A phenylalanine set in a loop, just after a proline, a glycine and an alanine, is the most distinctive residue of the site considered here: a large aromatic ring at the end of a run of small residues. It belongs to the target, cytochrome c-552 from Thermus thermophilus. The site also takes in a stretch of helix, a short strand and a loop carrying another phenylalanine.

The target sequence is: QADGAKIYAQCAGCHQQNGQGIPGAFPPLAGHVAEILAKEGGREYLILVLLYGLQGQIEVKGMKYNGVMSSFAQLKDEEIAAVLNHIATAWGDAKKVKGFKPFTAEEVKKLRAKKLTPQQVLAERKKLGLK

The binder is a nanobody (VHH), which starts as: ELQLVESGGGLVQAGGSLTVSCAASGFTIIDFIMGWSRQAPGKERELVAAITTDDSTGYADTVKGRFTISRDNAKNTLYLQMNSLKPEDTAMYYCAALDPKKPRRNYYGFQYWGQGTQVTVSG

Predicted complex (target, then binder):
């Protein structure tokens, strides 16, 4: 059984245990995940970021970030779902989203077939109306 | 082989300044995201500063305005200038590196770490 909090420890070096990242260098997850989940297709986007990475300029809470988040495609589907569930719940983001349901390994499995580049993942973010 | 060796730690009075250094070998630091983390006794590691491959810098709120990360690419050396030091800044300071283009199997986030240099702030 996958433990999302333990898996998240691999991410905490950049995003910190409290999900705040390092403003200017690594974007926050806390609070931003709720903004993403409020968009149609936001769940799918979050899965794509972990599967394929993200490259290019984004804006989070008024700050620009221009870097690369590595792909975590080597994690199993259930592990990706578990860490996303940790990220969604650890800092209160899921409570801000009406009708939040846990991520599932099946959702991750469906999206592995897409085979996007990190630049294409940025395009998916833009389709959601995020900067 | 990739190595990170920190130096410059020591005892300093509250309100003082100190610079710690990290000499890198086996890779070119301009190609990596570089960072400084610290760990105080009984606490989790905290990333306090980072510098990206495009020279953007970021700082944790606990150190912003007091600490400056920089690098000398010719010397392949990362620096952390620490000003206005407080007893709460007492920690082992670690240099860290992340290759944004080569995620290692079963290891995500910062991939390489030094052994650390102790900074102790008294008063």
């Amino acid at each position: 059984q996958a433990d999302g909090a333990k898996i998240y420890a691999q991410c905490a070096g950049c995003h910190q245990q409290n999900g705040q990242g390092i403003p200017g260098a690594f974007p926050p997850l806390a609070g931003h995940v709720a903004e993403i989940l409020a968009k149609e297709g936001g769940r799918e986007y979050l899965i794509l970021v972990l599967l394929y990475g993200l490259q290019g300029q984004i804006e989070v809470k008024g700050m620009k970030y221009n870097g690369v988040m590595s792909s975590f495609a080597q994690l199993k589907d259930e592990e990706i779902a578990a860490v996303l569930n940790h990220i969604a719940t650890a800092w209160g983001d899921a409570k801000k989203v009406k009708g939040f349901k846990p991520f599932t390994a099946e959702e991750v499995k469906k999206l592995r077939a897409k085979k996007l580049t990190p630049q294409q993942v940025l395009a998916e973010r833009k389709k959601l109306g995020l900067k | 082989e990739l190595q990170l060796v920190e130096s410059g730690g020591g005892l300093v009075q509250a309100g003082g300044s100190l610079t710690v250094s990290c000499a890198a070998s086996g890779f070119t630091i301009i190609d990596f995201i570089m960072g400084w983390s610290r760990q105080a006794p009984g606490k989790e590691r905290e990333l306090v500063a980072a510098i990206t491959t495009d020279d953007s810098t970021g700082y944790a709120d606990t150190v912003k305005g007091r600490f400056t990360i920089s690098r000398d690419n010719a010397k392949n050396t990362l620096y952390l200038q620490m000003n206005s030091l407080k007893p709460e800044d007492t920690a082992m300071y670690y240099c860290a590196a992340l290759d944004p283009k080569k995620p290692r199997r079963n290891y995500y986030g910062f991939q390489y770490w030094g052994q650390g240099t102790q900074v102790t702030v008294s008063g």

Residues are numbered sequentially along each chain, not by an antibody scheme. All structures and binding outcomes below are computed predictions, and none comes from an experiment. Each candidate is made from the template, meaning the best design so far, and compared with it. The first template is the starting nanobody, which cannot be placed on the target with confidence.

The first candidate has threonine in place of Gly109, in the binder's CDR3 loop, and the modelled interaction gets weaker. Threonine puts a branched side chain where there was none, but neither version has a reliable pose, so no contact explains the loss. Glycine stays.

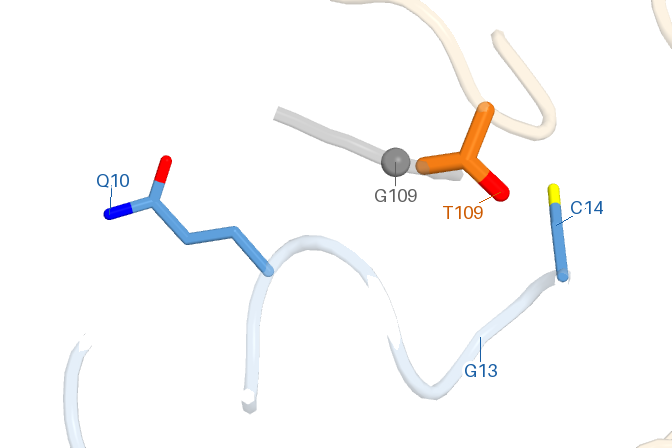
Threonine in place of binder Gly109, near target Gln10, Gly13 and Cys14, with the old side chain gray, the new one orange and target residues blue, as in every close-up. In every panel, a dashed line is a polar contact in that particular model; the discussion ignores those that don't recur across predictions.

With serine in place of Pro103, also in CDR3, the modelled interaction is essentially unchanged. Serine allows more backbone freedom than proline, but the binder's placement is uncertain both before and after. The mutation is not kept.

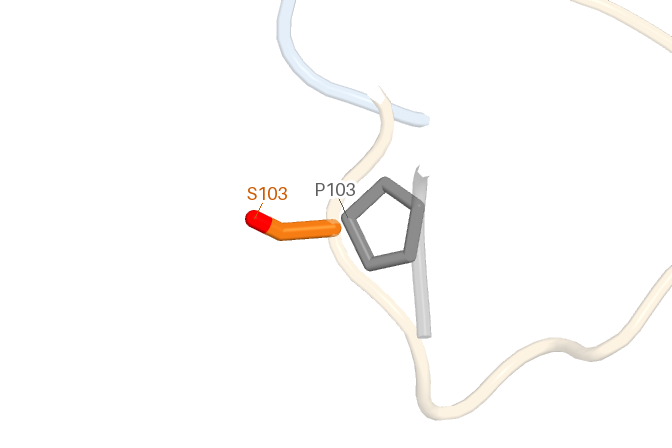
Serine in place of binder Pro103, with the old binder laid onto the new pose and no target residue close enough to draw.

Aspartate in place of Phe110 weakens the modelled interaction. An aromatic CDR3 side chain gives way to a small charged one, and again there is no trustworthy complex from which to read a cause. The starting nanobody remains the template.

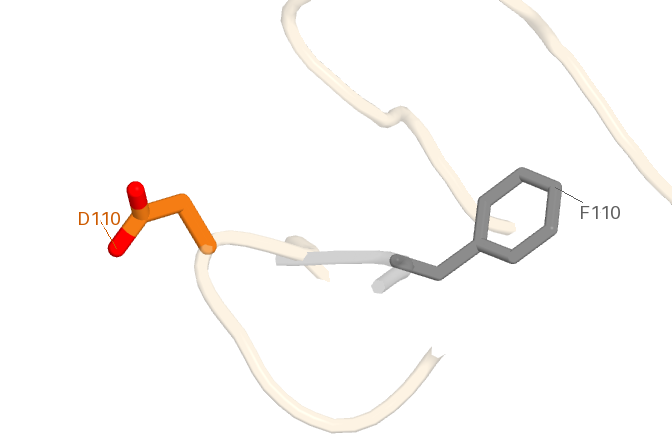
Aspartate in place of binder Phe110, with the old binder overlaid on the new pose and no target residue within drawing range.

Next comes proline in place of Arg104, in CDR3, and the modelled interaction gets stronger. The binder now has a credible pose, in which Pro104 rests against target Phe72. Proline offers a nonpolar ring that suits an aromatic partner, and it also restricts the backbone, which may help the loop hold a suitable shape. This candidate becomes the template.

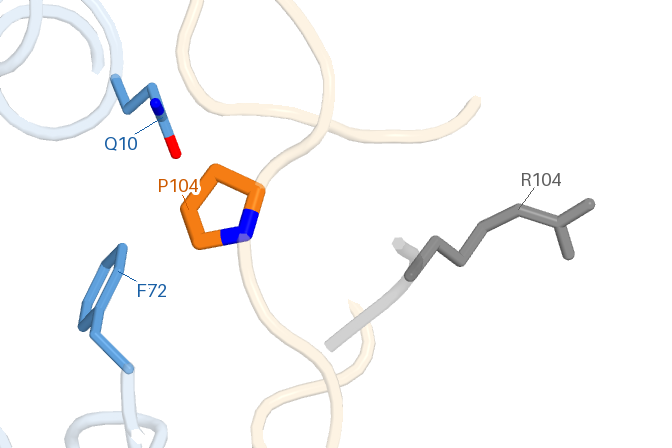
Proline in place of binder Arg104, beside target Gln10 and Phe72, with the old binder laid onto the new pose.

Three mutations arrive together: valine in place of Thr52 in CDR2, with serine in place of Arg105 and lysine in place of Asn106 in CDR3. The result is a stronger modelled interaction. Binder Thr52 lies against target Ala25, whereas Val52 reaches both Ala25 and Phe26, the phenylalanine that follows the run of small residues. Exchanging a hydroxyl for a methyl group plausibly suits this nonpolar patch.

In CDR3, Arg105 has no steady partner, and Ser105 only grazes target Gln10. Lys106 settles against that same glutamine, which Asn106 hardly reaches. Meanwhile, binder Phe110 loses its contact with target Phe26. The gain cannot be assigned to any one mutation, and all three are carried forward.

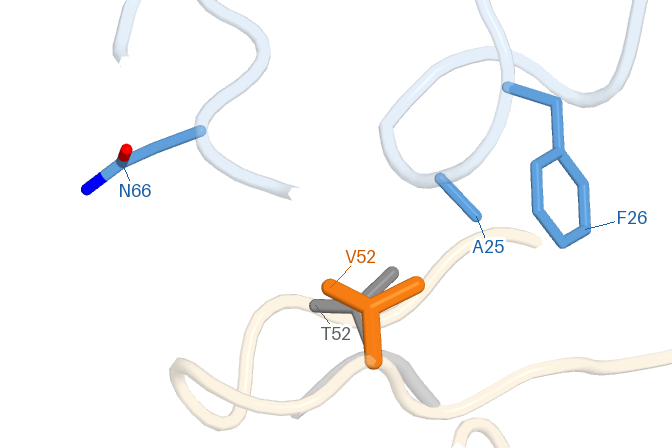
Valine in place of binder Thr52, with target Ala25, Phe26 and Asn66.

Serine in place of Asp54, in CDR2, strengthens the modelled interaction. Both residues lie against target Asn66 and hydrogen-bond to it, but serine's bond goes to the backbone. A small neutral hydroxyl can either donate or accept a hydrogen bond, and it may cost less to bury beside this strand than a charged carboxylate. Ser54 joins the template.

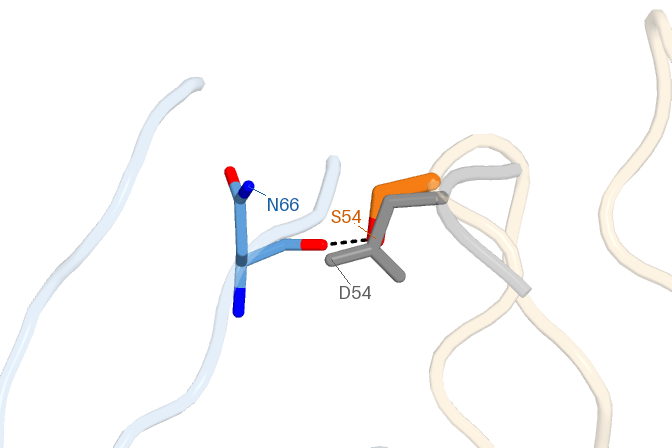
Serine in place of binder Asp54, next to target Asn66.

Another candidate combines tyrosine in place of Gly58 in CDR2 with phenylalanine in place of Pro103 and valine in place of Tyr108 in CDR3. The modelled interaction gets far weaker. In the template, these residues only skim the target: Gly58 along the loop from Ile22 to Ala25, Pro103 at Ser71 and Gln74, and Tyr108 at Ala9, Gln10 and Gly13. Afterwards, Tyr58 presses on target Ile22 and Pro23, Phe103 on target Phe26 and Gly67, and Val108 on target Cys11, Cys14 and Phe72.

These closer contacts belong to a different pose, so more packing at the mutated positions need not mean a better interface overall. Added bulk may displace the binder, though no single mutation can be blamed. All three are dropped.

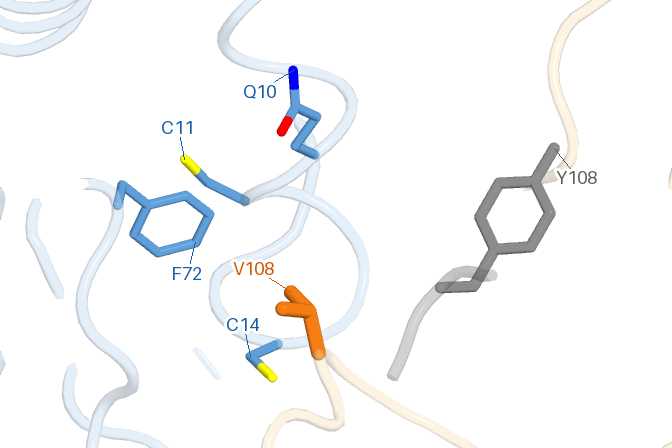
Valine in place of binder Tyr108, with target Gln10, Cys11, Cys14 and Phe72, and the old binder laid onto the new pose.

With arginine in place of Tyr107, in CDR3, the modelled interaction becomes slightly stronger. The tyrosine has no consistent contact with the target, and the arginine just brushes Ala9 and Gln10 on the target's helix. Such marginal contacts do little to explain the small gain. Arg107 is kept.

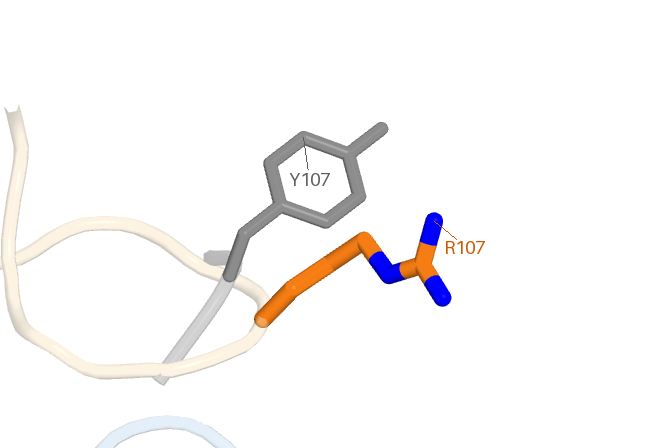
Arginine in place of binder Tyr107, with no target residue near enough to be drawn.

Serine in place of Gly109 makes the modelled interaction stronger. Where the glycine scarcely meets target Gln10, the serine hydrogen-bonds to the backbone of target Gln10 and Gly13 and fits against Gly13. Because Gly13 has no side chain, a small polar group can come close to the main chain there.

Threonine also carries a hydroxyl, yet it fared worse than glycine at binder position 109. Its extra methyl group may not fit, but it was tried in a binder with no settled pose, so the comparison is not clean. Ser109 enters the template.

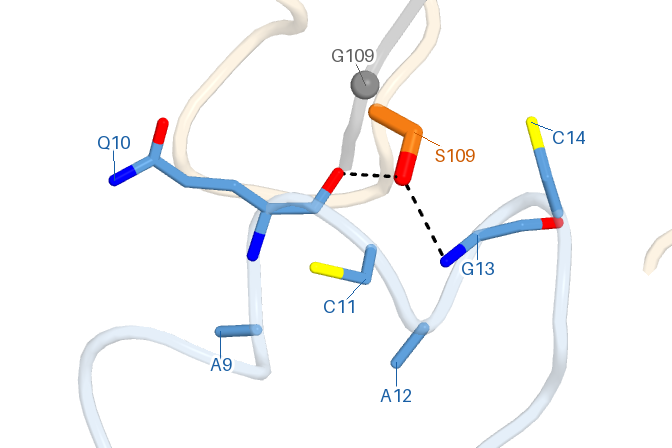
Serine in place of binder Gly109, alongside the target stretch from Ala9 to Cys14.

Now take glycine in place of Thr28 in CDR1, together with two CDR3 reversions, arginine in place of Pro104 and glycine in place of Ser109. The modelled interaction weakens sharply. Binder position 28 has no steady target contact in either form. Arg104 still lies against target Ser70 and Phe72, as the proline does, but Gly109 gives up the serine's hydrogen bonds and only grazes target Gln10, Gly13 and Cys14.

Packing is also lost between binder Val52 and target Phe26, binder Ser54 and target Asn66, and binder Pro103 and target Gln74, although binder Phe110 regains Phe26. The reversions are the likelier causes, since each undoes an earlier gain, but this candidate does not separate the three mutations. The template is unchanged.

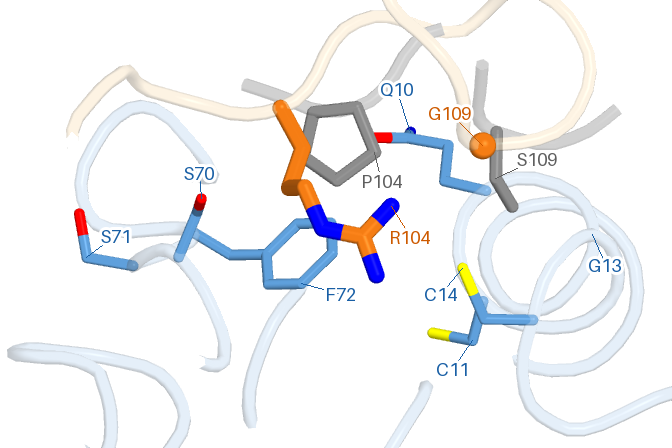
Arginine in place of binder Pro104 and glycine in place of binder Ser109, with target residues including Gln10, Gly13, Ser70 and Phe72.

Methionine in place of Ser105, in CDR3, gives a much weaker modelled interaction. Locally little changes: serine lightly touches target Ala9 and Gln10, and methionine just reaches Gln10. The larger changes fall on its neighbours. Binder Lys102 loses its backbone hydrogen bond to target Ser70, and binder Pro104 comes away from that serine too. Binder Lys106 exchanges its packing against target Gln10 for a hydrogen bond from its own backbone. A long side chain here probably disturbs the loop, which would also fit the earlier gain when Arg105 was replaced as part of a group. Serine is retained.

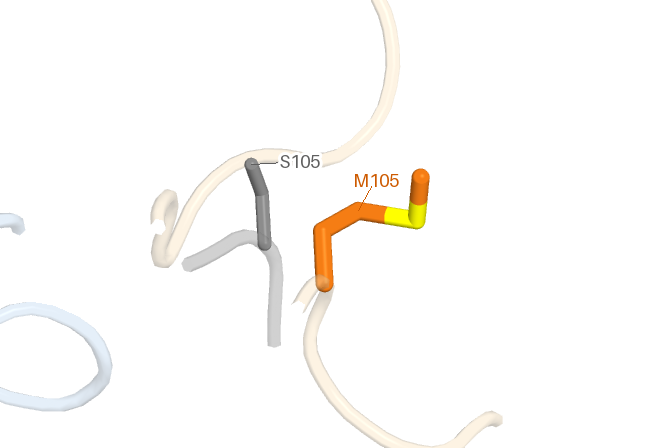
Methionine in place of binder Ser105, with no target residue close enough to show.

With threonine in place of Pro104, the modelled interaction gets far weaker. The proline sits against target Ser70 and Phe72, whereas the threonine version cannot be placed reliably at all. The two residues are similar in size, which suggests that compactness alone is not enough here. The candidate is set aside.

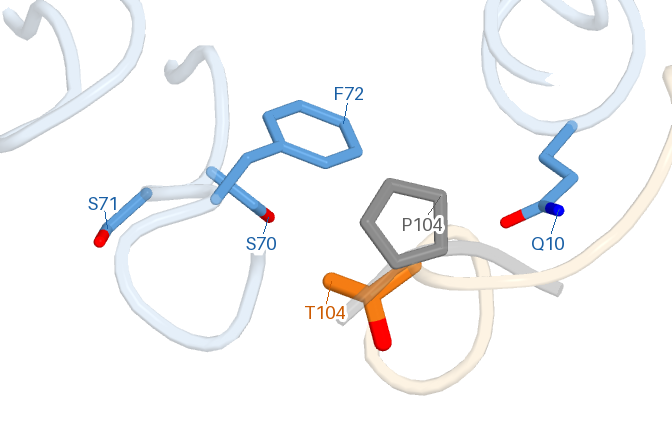
Threonine in place of binder Pro104, with target Gln10, Ser70, Ser71 and Phe72.

Arginine in place of Pro104, this time alone, greatly weakens the modelled interaction. The pose shifts, and instead of resting on target Ser70 and Phe72, residue 104 hydrogen-bonds through its backbone to target Gln74. Binder Arg107 takes over the packing against Ser70 and Phe72 and hydrogen-bonds to the serine. However, binder Leu47 and Val52 lose target Phe26, and binder Pro100 loses target Val68. The new contacts apparently do not make up for this lost nonpolar packing. The template keeps its proline.

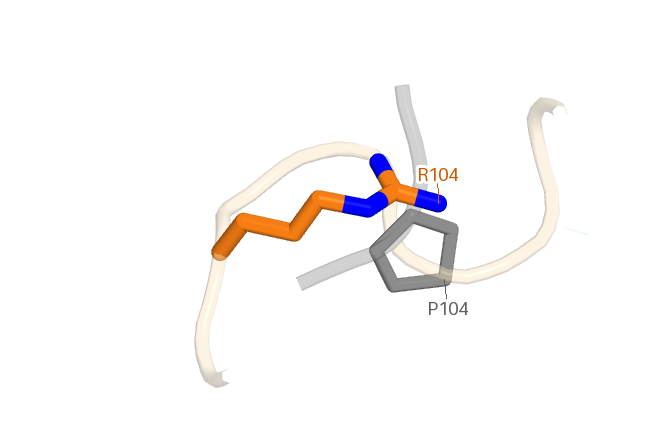
Arginine in place of binder Pro104, with the old binder laid onto the new pose and no target residue within drawing range.

Tyrosine in place of Pro104 leaves the modelled interaction much weaker. The tyrosine keeps the contact with target Phe72, leans on target Gln10 instead of Ser70, and hydrogen-bonds to the backbone of target Gln10 and Cys11. Its own backbone bonds to target Gln74, and binder Ser109 gains a bond to the backbone of target Cys14.

Against this, binder Val52 loses target Phe26, binder Pro103 loses target Gln74, and the backbone of binder Pro100 no longer bonds to target Ser70. Since threonine, arginine and tyrosine all fare badly despite their different chemistry, a reasonable inference is that proline's constrained backbone positions the rest of the interface. The mutation is discarded.

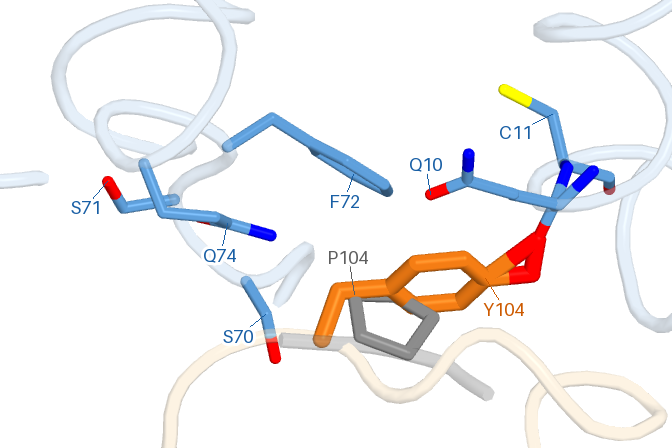
Tyrosine in place of binder Pro104, among target Gln10, Cys11, Ser70, Ser71, Phe72 and Gln74.

The best design overall is therefore the template carrying Val52, Ser54, Pro104, Ser105, Lys106, Arg107 and Ser109. Its modelled interaction is far stronger than that of the starting nanobody, and its interface is predicted with confidence.

Its sequence is: ELQLVESGGGLVQAGGSLTVSCAASGFTIIDFIMGWSRQAPGKERELVAAIVTSDSTGYADTVKGRFTISRDNAKNTLYLQMNSLKPEDTAMYYCAALDPKKPPSKRYSFQYWGQGTQVTVSG

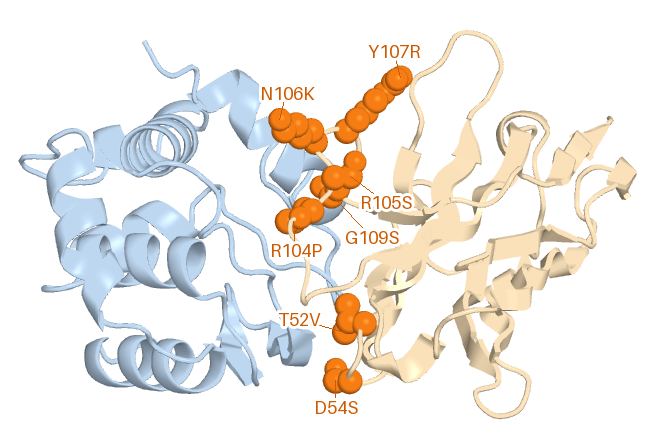
The whole final complex, with the target pale blue, the binder pale orange and the side chains that differ from the start as orange spheres.

The predictions favor a binder that surrounds target Phe26 with small to medium nonpolar side chains: Ile33 from CDR1, Leu47 from the framework, and Ala50 and Val52 from CDR2. Where the target's backbone is within reach, they favor small hydroxyl side chains, with binder Ser54 at target Asn66 and binder Ser109 at target Gln10 and Gly13.

In CDR3, the clearest predicted preference is for proline at 104, against target Ser70 and Phe72. Around it, the backbones of binder Pro100 and Lys102 bond to target Ser70, while Pro100 and Pro103 rest on target Val68 and Gln74 respectively. Binder Lys106 lies against target Gln10, though its contribution is never isolated, and Arg107 adds only a little. The predictions argue against replacing Pro104, placing a long side chain such as methionine at 105, removing the hydroxyl at 109, or accepting new local contacts at the expense of those around target Phe26 and Ser70.